A lone tyrosine, set near the C-terminus beside a run of acidic residues, marks the site addressed here on the DUF4351 domain-containing protein of Halanaerobium saccharolyticum. The binder is a nanobody (VHH). All structures and outcomes described are computed predictions, and none has been measured.

Target sequence: MREEGKLAGKKEGIREGFLDGRKEGKKEELIETIVRLTTKKLEINSLSPKLEEKLDNTELRTLKIIRDNLLTIESLEDLEEYLN

Starting nanobody: QVQLVETGGGLVQAGGSLRLSCATSGFTVSSKIMGWYRQAPGKERELVASILVKGKPYYADSVKGRFTISRDNAKNTISLEMNSLKPDDTAVYYCNILVNDPDNPDNWGQGTQVTVSS

Predicted complex (target, then binder):
Amino acid sequence: MREEGKLAGKKEGIREGFLDGRKEGKKEELIETIVRLTTKKLEINSLSPKLEEKLDNTELRTLKIIRDNLLTIESLEDLEEYLN
Amino acid sequence: QVQLVETGGGLVQAGGSLRLSCATSGFTVSSKIMGWYRQAPGKERELVASILVKGKPYYADSVKGRFTISRDNAKNTISLEMNSLKPDDTAVYYCNILVNDPDNPDNWGQGTQVTVSS
């Protein structure tokens, strides 16, 4: 947080930037978890670049729902229902 | 505008059956992933069954083989048939759109109480 805390912005701007960075880090960790568990469950090596881009553009709240419902995902088509 | 109304709960003996119904309005039930949740006192709300847009169901391990989720597109409802009920199934049951924000209280109906006596 030291680098974000050195910005010459206002206190509220710095705090919002810090929270956004933490939220983005949670998003990346959760996306990695979803990709790893989905590819393992479906016995595939990777998701397509297009599908990973959709995950990258998905809100954190929806990513948490996908993680909590991984048992419903038995195909890539199933995963895509959460993204549309 | 979106409304969810759960009915069909009640008191049953262990081994009994109930059928819950979720009347929905403000959206087309077949266009959303729908779920049934339950919350026992002092516990977190948990997903027990869901149904994908294409009609594929999911069940939590604790209810698999005993509960059946279904959707009636003409009536704009989803249902939960609960068989071989156990005291551990005692809870308030709720339906919802699976991707709704669970922390927004406006997204939840009042639920329907299911009580299973031994």
């Amino acid at each position: 947080m030291r680098e974000e805390g050195k910005l010459a912005g206002k206190k509220e701007g710095i705090r919002e930037g810090f929270l956004d960075g933490r939220k983005e880090g949670k998003k990346e960790e959760l996306i990695e978890t979803i990709v790893r568990l989905t590819t393992k469950k479906l016995e595939i090596n990777s998701l397509s670049p297009k599908l990973e881009e959709k995950l990258d553009n998905t809100e954190l709240r929806t990513l948490k729902i996908i993680r909590d419902n991984l048992l419903t995902i038995e195909s890539l088509e199933d995963l895509e229902e959460y993204l549309n | 505008q979106v409304q969810l109304v759960e009915t069909g709960g009640g008191l049953v003996q262990a081994g009994g059956s109930l059928r819950l119904s979720c009347a929905t309005s403000g959206f087309t039930v077949s266009s959303k992933i729908m779920g049934w949740y339950r919350q026992a006192p002092g516990k977190e709300r948990e997903l027990v069954a869901s149904i994908l847009v294409k009609g594929k169901p999911y069940y939590a391990d604790s209810v698999k083989g005993r509960f059946t989720i279904s959707r009636d597109n003409a009536k704009n409802t989803i249902s939960l048939e609960m068989n071989s009920l156990k005291p551990d199934d005692t809870a308030v049951y709720y339906c919802n759109i699976l991707v709704n924000d669970p922390d927004n209280p406006d997204n939840w109906g009042q639920g329907t109480q299911v009580t299973v006596s031994s």

Residues are numbered sequentially along each chain, without an antibody numbering scheme. The target's tyrosine is Y82, and its acidic neighbours are E77, D78 and E81 in a helix and E74 in a loop. In the starting model, the nanobody's CDR2 faces these acids and the nearby target residues L71 and T72. CDR1 touches target E81 and Y82, while CDR3 reaches R61, I65 and Y82. Every mutation is in the binder, and each variant is built on and compared with the reference, the best design up to that point.

The CDR2 mutation L52R is predicted to weaken binding. The original leucine rests against target D78 and E81, whereas the arginine variant cannot be placed reliably on the target. A positive charge might seem suited to two acidic neighbours, but the position may favor a nonpolar surface over a long, strongly hydrated side chain.

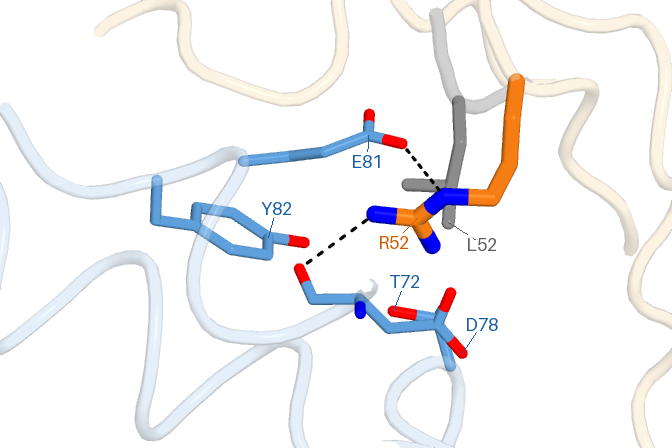
L52R is shown with the old side chain in gray, the new one in orange, and target T72, D78, E81 and Y82 in blue. These views use one predicted model apiece and draw its polar contacts as dashes; only those that persist from model to model count as bonds in the text.

In CDR3, L98Q is predicted to be tolerated, without displacing the reference. Leucine lies against target I65 and Y82, and glutamine retains only I65. The binder also shifts: its D101 forms a salt bridge with target K64, its P102 meets the same lysine, and its K54 settles against E81. Meanwhile, binder K54 loses its salt bridge to D78 and binder K56 its packing against E74. These gains and losses plausibly cancel.

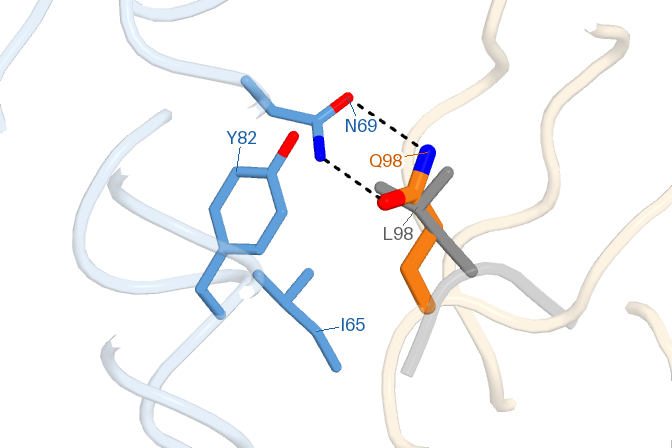
L98Q is shown with target I65, N69 and Y82.

N100S leaves predicted binding about the same and is not retained. The CDR3 asparagine only grazes target R61 and I65, while the serine makes a hydrogen bond to R61 through its backbone. That gain may be offset in CDR2, where K54 loses its backbone hydrogen bond to target E81 and K56 its salt bridge to target D78.

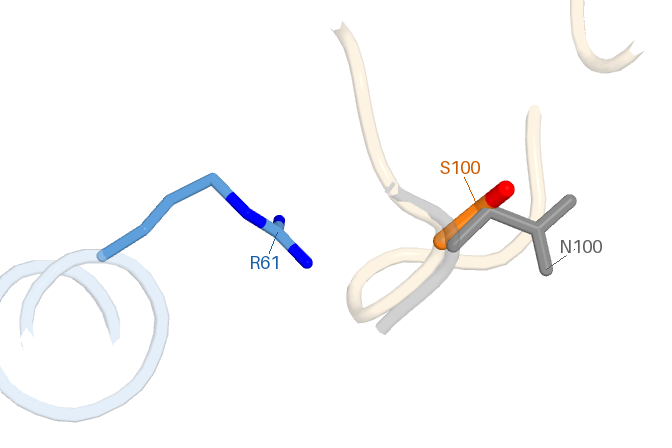
N100S is shown beside target R61, with the old binder superimposed on the new pose.

The predicted effect of S50F is negative. This CDR2 serine makes only marginal contact with target T72, and with phenylalanine the model finds no dependable binding arrangement. The aromatic ring may be too large for the space available.

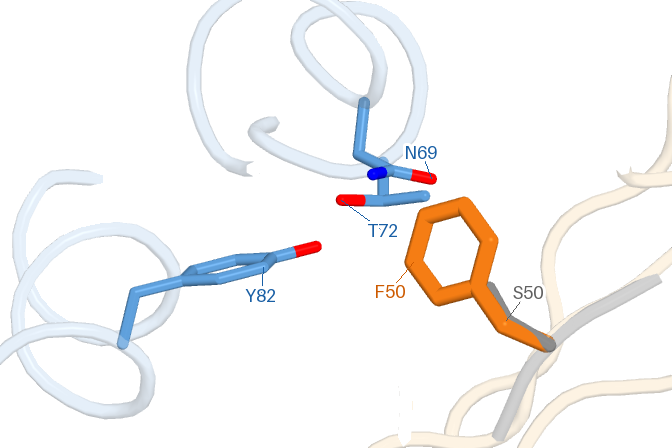
S50F is overlaid on the earlier design's pose, with target N69, T72 and Y82.

The V53E variant is predicted to bind worse. The backbone of binder V53 hydrogen-bonds to target E81, but with glutamate here the position of the nanobody becomes uncertain. Repulsion is a likely cause, since the mutation brings a new carboxylate close to that of E81.

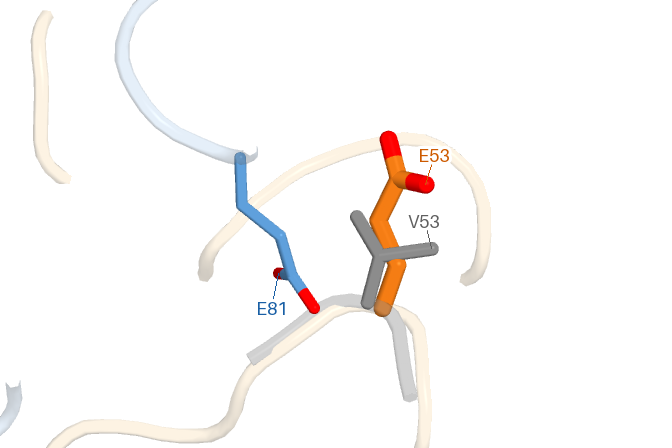
V53E is overlaid on the earlier design's pose, next to target E81.

With Y58E, the modelled interface deteriorates. The CDR2 tyrosine lies against target L71 and T72, and the glutamate variant has no well-defined pose. The exchange probably costs a broad packing surface while adding negative charge near an already acidic site.

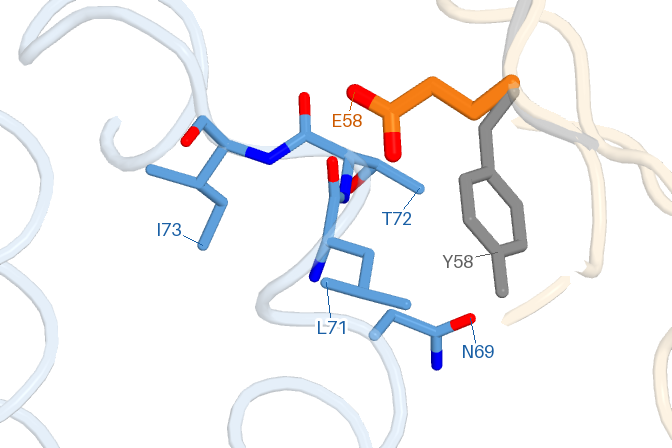
Y58E is overlaid on the earlier design's pose, with target N69, L71, T72 and I73.

S50T is predicted to be damaging. The light touch of serine on target T72 gives way to a complex that cannot be modelled with confidence. Threonine adds just a methyl group, and the contacts do not explain the result.

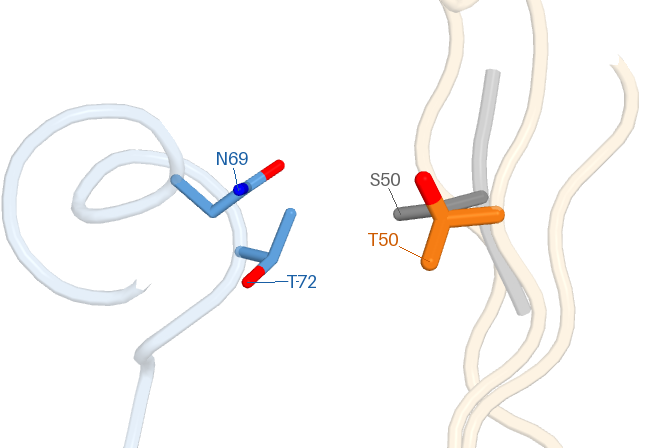
S50T is shown with target N69 and T72.

L52F is predicted to strengthen binding greatly, and this variant becomes the reference. Phenylalanine keeps the leucine's contacts with target D78 and E81 and extends to T72 and Y82. In CDR3, binder V99 also comes to rest against Y82. The flat, nonpolar ring appears to fill the space between these target residues more completely than leucine does, offering the tyrosine an aromatic partner without the charge that arginine brings.

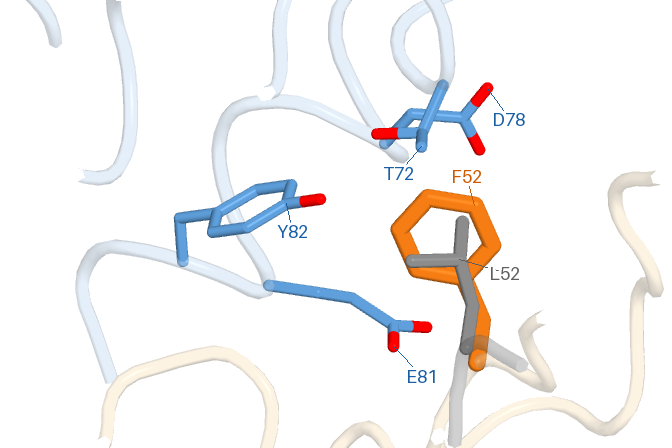
L52F is shown among target T72, D78, E81 and Y82.

Built on the reference that now carries F52, the I33N variant is predicted to bind far worse. The CDR1 isoleucine packs against target E81 and Y82, while asparagine leaves the nanobody without a reliable placement. A polar amide may be poorly accommodated beside the tyrosine ring if it sheds water without finding hydrogen-bond partners.

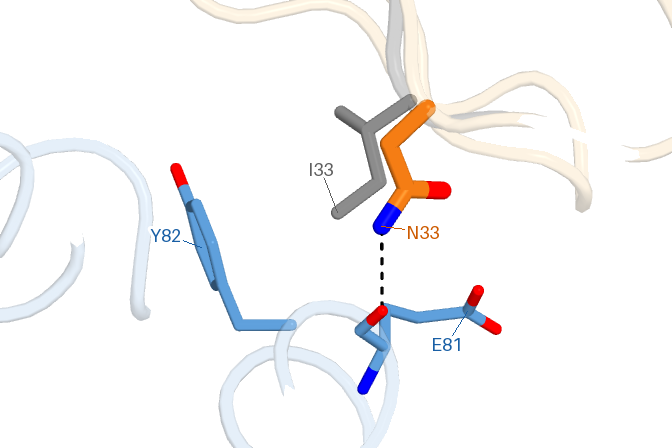
I33N is shown with target E81 and Y82.

K56P has a strongly negative predicted effect. In the reference, this CDR2 lysine forms salt bridges with target E74 and D78 and also lies against D78. No convincing pose emerges with proline, which cannot supply the charge and may also distort the loop.

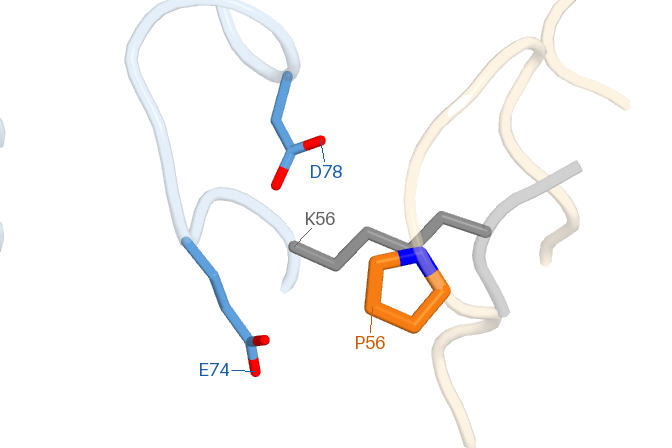
K56P is shown with target E74 and D78.

I33P is predicted to be roughly neutral, so the reference keeps isoleucine. Proline gives up the packing against target E81 and Y82 and merely brushes E81. The isoleucine contacts therefore seem dispensable, which suggests that the penalty for asparagine comes from its polarity or its effect on the loop more than from lost packing.

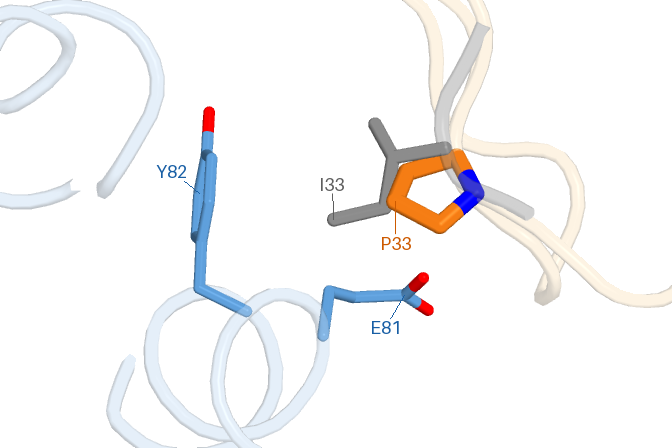
I33P is shown beside target E81 and Y82.

The modelled interface deteriorates sharply with K56A. The lysine's salt bridges to target E74 and D78 disappear, and alanine makes no persistent contact in their place. Because alanine lacks the backbone constraints of proline, the missing long, positive side chain is the simplest explanation for both results.

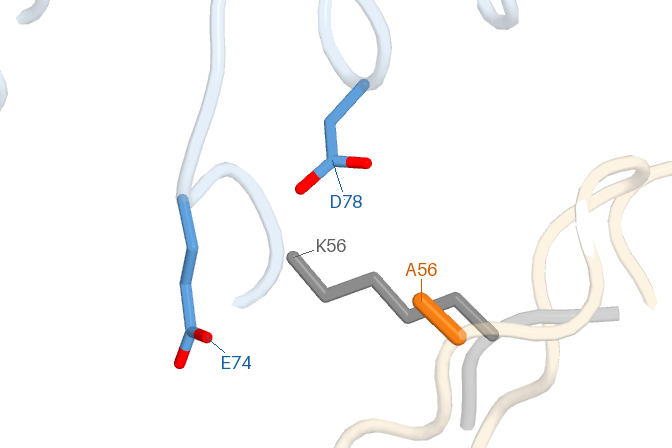
K56A is shown beside target E74 and D78.

K56R is predicted to be advantageous and joins F52 in the reference. Arginine preserves the salt bridges to target E74 and D78, packs against E74 instead of D78, and adds a hydrogen bond to the backbone of T72. Its guanidinium group can donate hydrogen bonds in several directions, which probably lets it engage the acids and the target's main chain together.

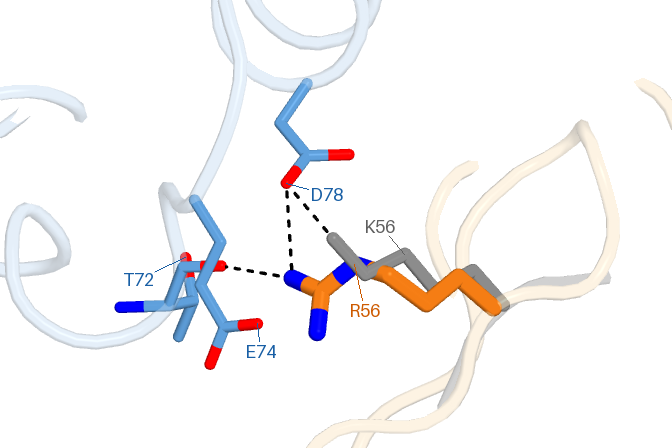
K56R is shown with target T72, E74 and D78.

The S50V variant is predicted to bind better and becomes the reference. Valine, like serine, only skims target T72, so the contacts do not account for the gain. A small nonpolar group may suit this spot better than bulky phenylalanine or polar threonine. However, those variants lack F52 and R56, and the different background could also matter.

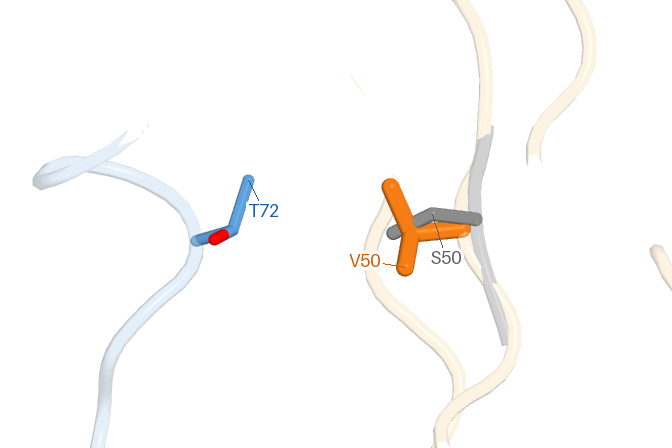
S50V is shown next to target T72.

R56A is predicted to weaken binding severely. Alanine holds no stable contact with the target, forfeiting the salt bridges to E74 and D78, the packing against E74 and the hydrogen bond to the T72 backbone. A new contact between binder L98 and target N69 does not make up the difference. Even with F52 and V50 present, the interface appears to depend on a basic residue here.

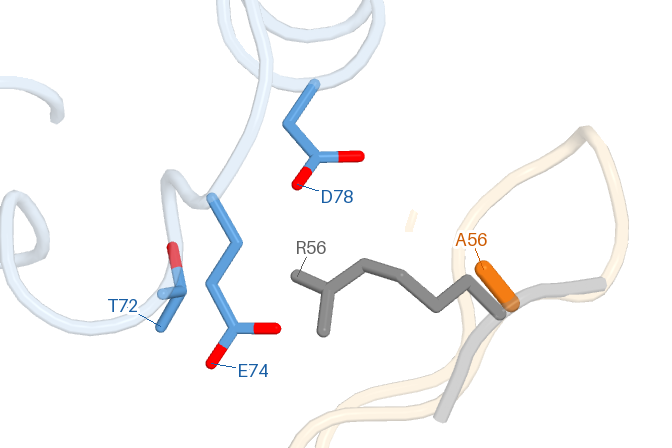
R56A is shown with target T72, E74 and D78.

P102M makes little difference to predicted binding, and the reference stands. The CDR3 proline sits against target I65, whereas methionine finds no lasting partner. This contact seems to contribute little.

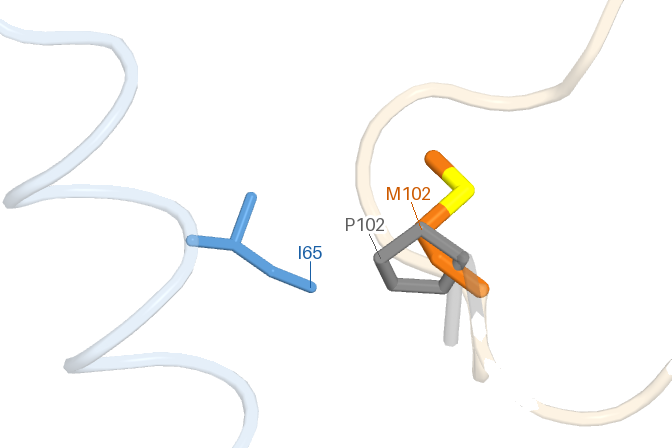
P102M is shown next to target I65.

K54H is predicted to be tolerated, but it is not carried forward. In the reference, this CDR2 lysine forms salt bridges with target E77 and D78, lies along E77 and hydrogen-bonds to S75. Histidine instead packs against E77 and E81 and hydrogen-bonds to D78, and both residues bond to E81 through their backbone. The new polar and packing contacts apparently compensate for the lost salt bridges.

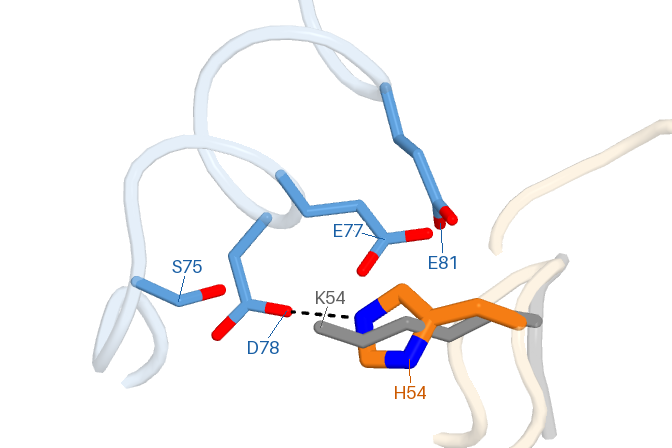
K54H is shown with target S75, E77, D78 and E81.

For V53H, the predicted effect is large and negative. Histidine, like valine, rests against target E81 and hydrogen-bonds to it through the backbone, so the contacts leave the loss unexplained. Taken with V53E, the result may mean that a compact, nonpolar side chain helps CDR2 hold its shape.

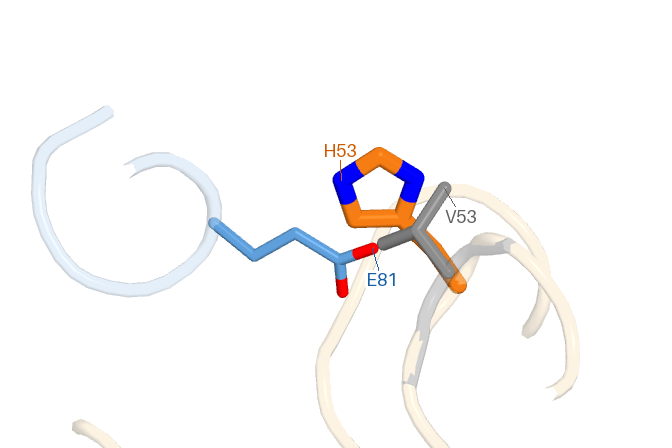
V53H is shown next to target E81.

The best design overall carries S50V, L52F and K56R, all in CDR2. It is predicted to bind far better than the starting nanobody, and its interface is modelled with confidence.

Final nanobody: QVQLVETGGGLVQAGGSLRLSCATSGFTVSSKIMGWYRQAPGKERELVAVIFVKGRPYYADSVKGRFTISRDNAKNTISLEMNSLKPDDTAVYYCNILVNDPDNPDNWGQGTQVTVSS

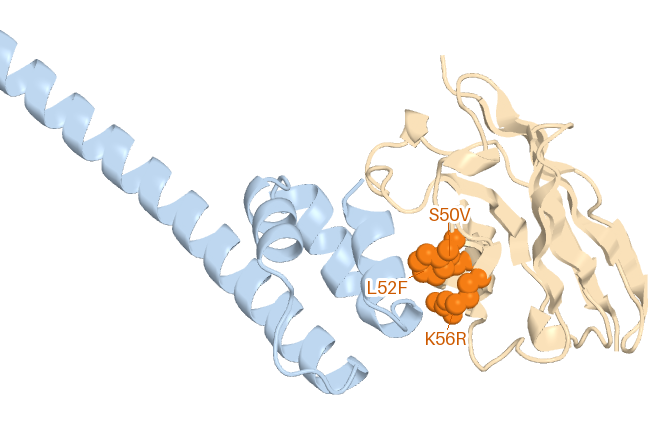
The whole final complex is shown with the target in pale blue, the binder in pale orange, and the side chains that differ from the start as orange spheres.

Against this target, the predictions favor a binder whose CDR2 combines aromatic packing with positive charge. Binder position 52 does best with phenylalanine, which spans target T72, D78, E81 and Y82. Position 56 calls for a long basic side chain to pair with target E74 and D78, preferably arginine, which also reaches the T72 backbone. Around these, the models favor valine at binder positions 50 and 53, and tyrosine over glutamate at 58, against target L71 and T72. Position 54 accepts lysine or histidine and position 33 isoleucine or proline, while the CDR3 mutations tried at 98, 100 and 102 have little net effect.

The predictions argue against alanine or proline at binder position 56, arginine at 52, histidine at 53 and asparagine at 33. They also disfavor glutamate at 53 or 58, near the target's acidic surface, and phenylalanine or threonine at 50, at least in the starting background.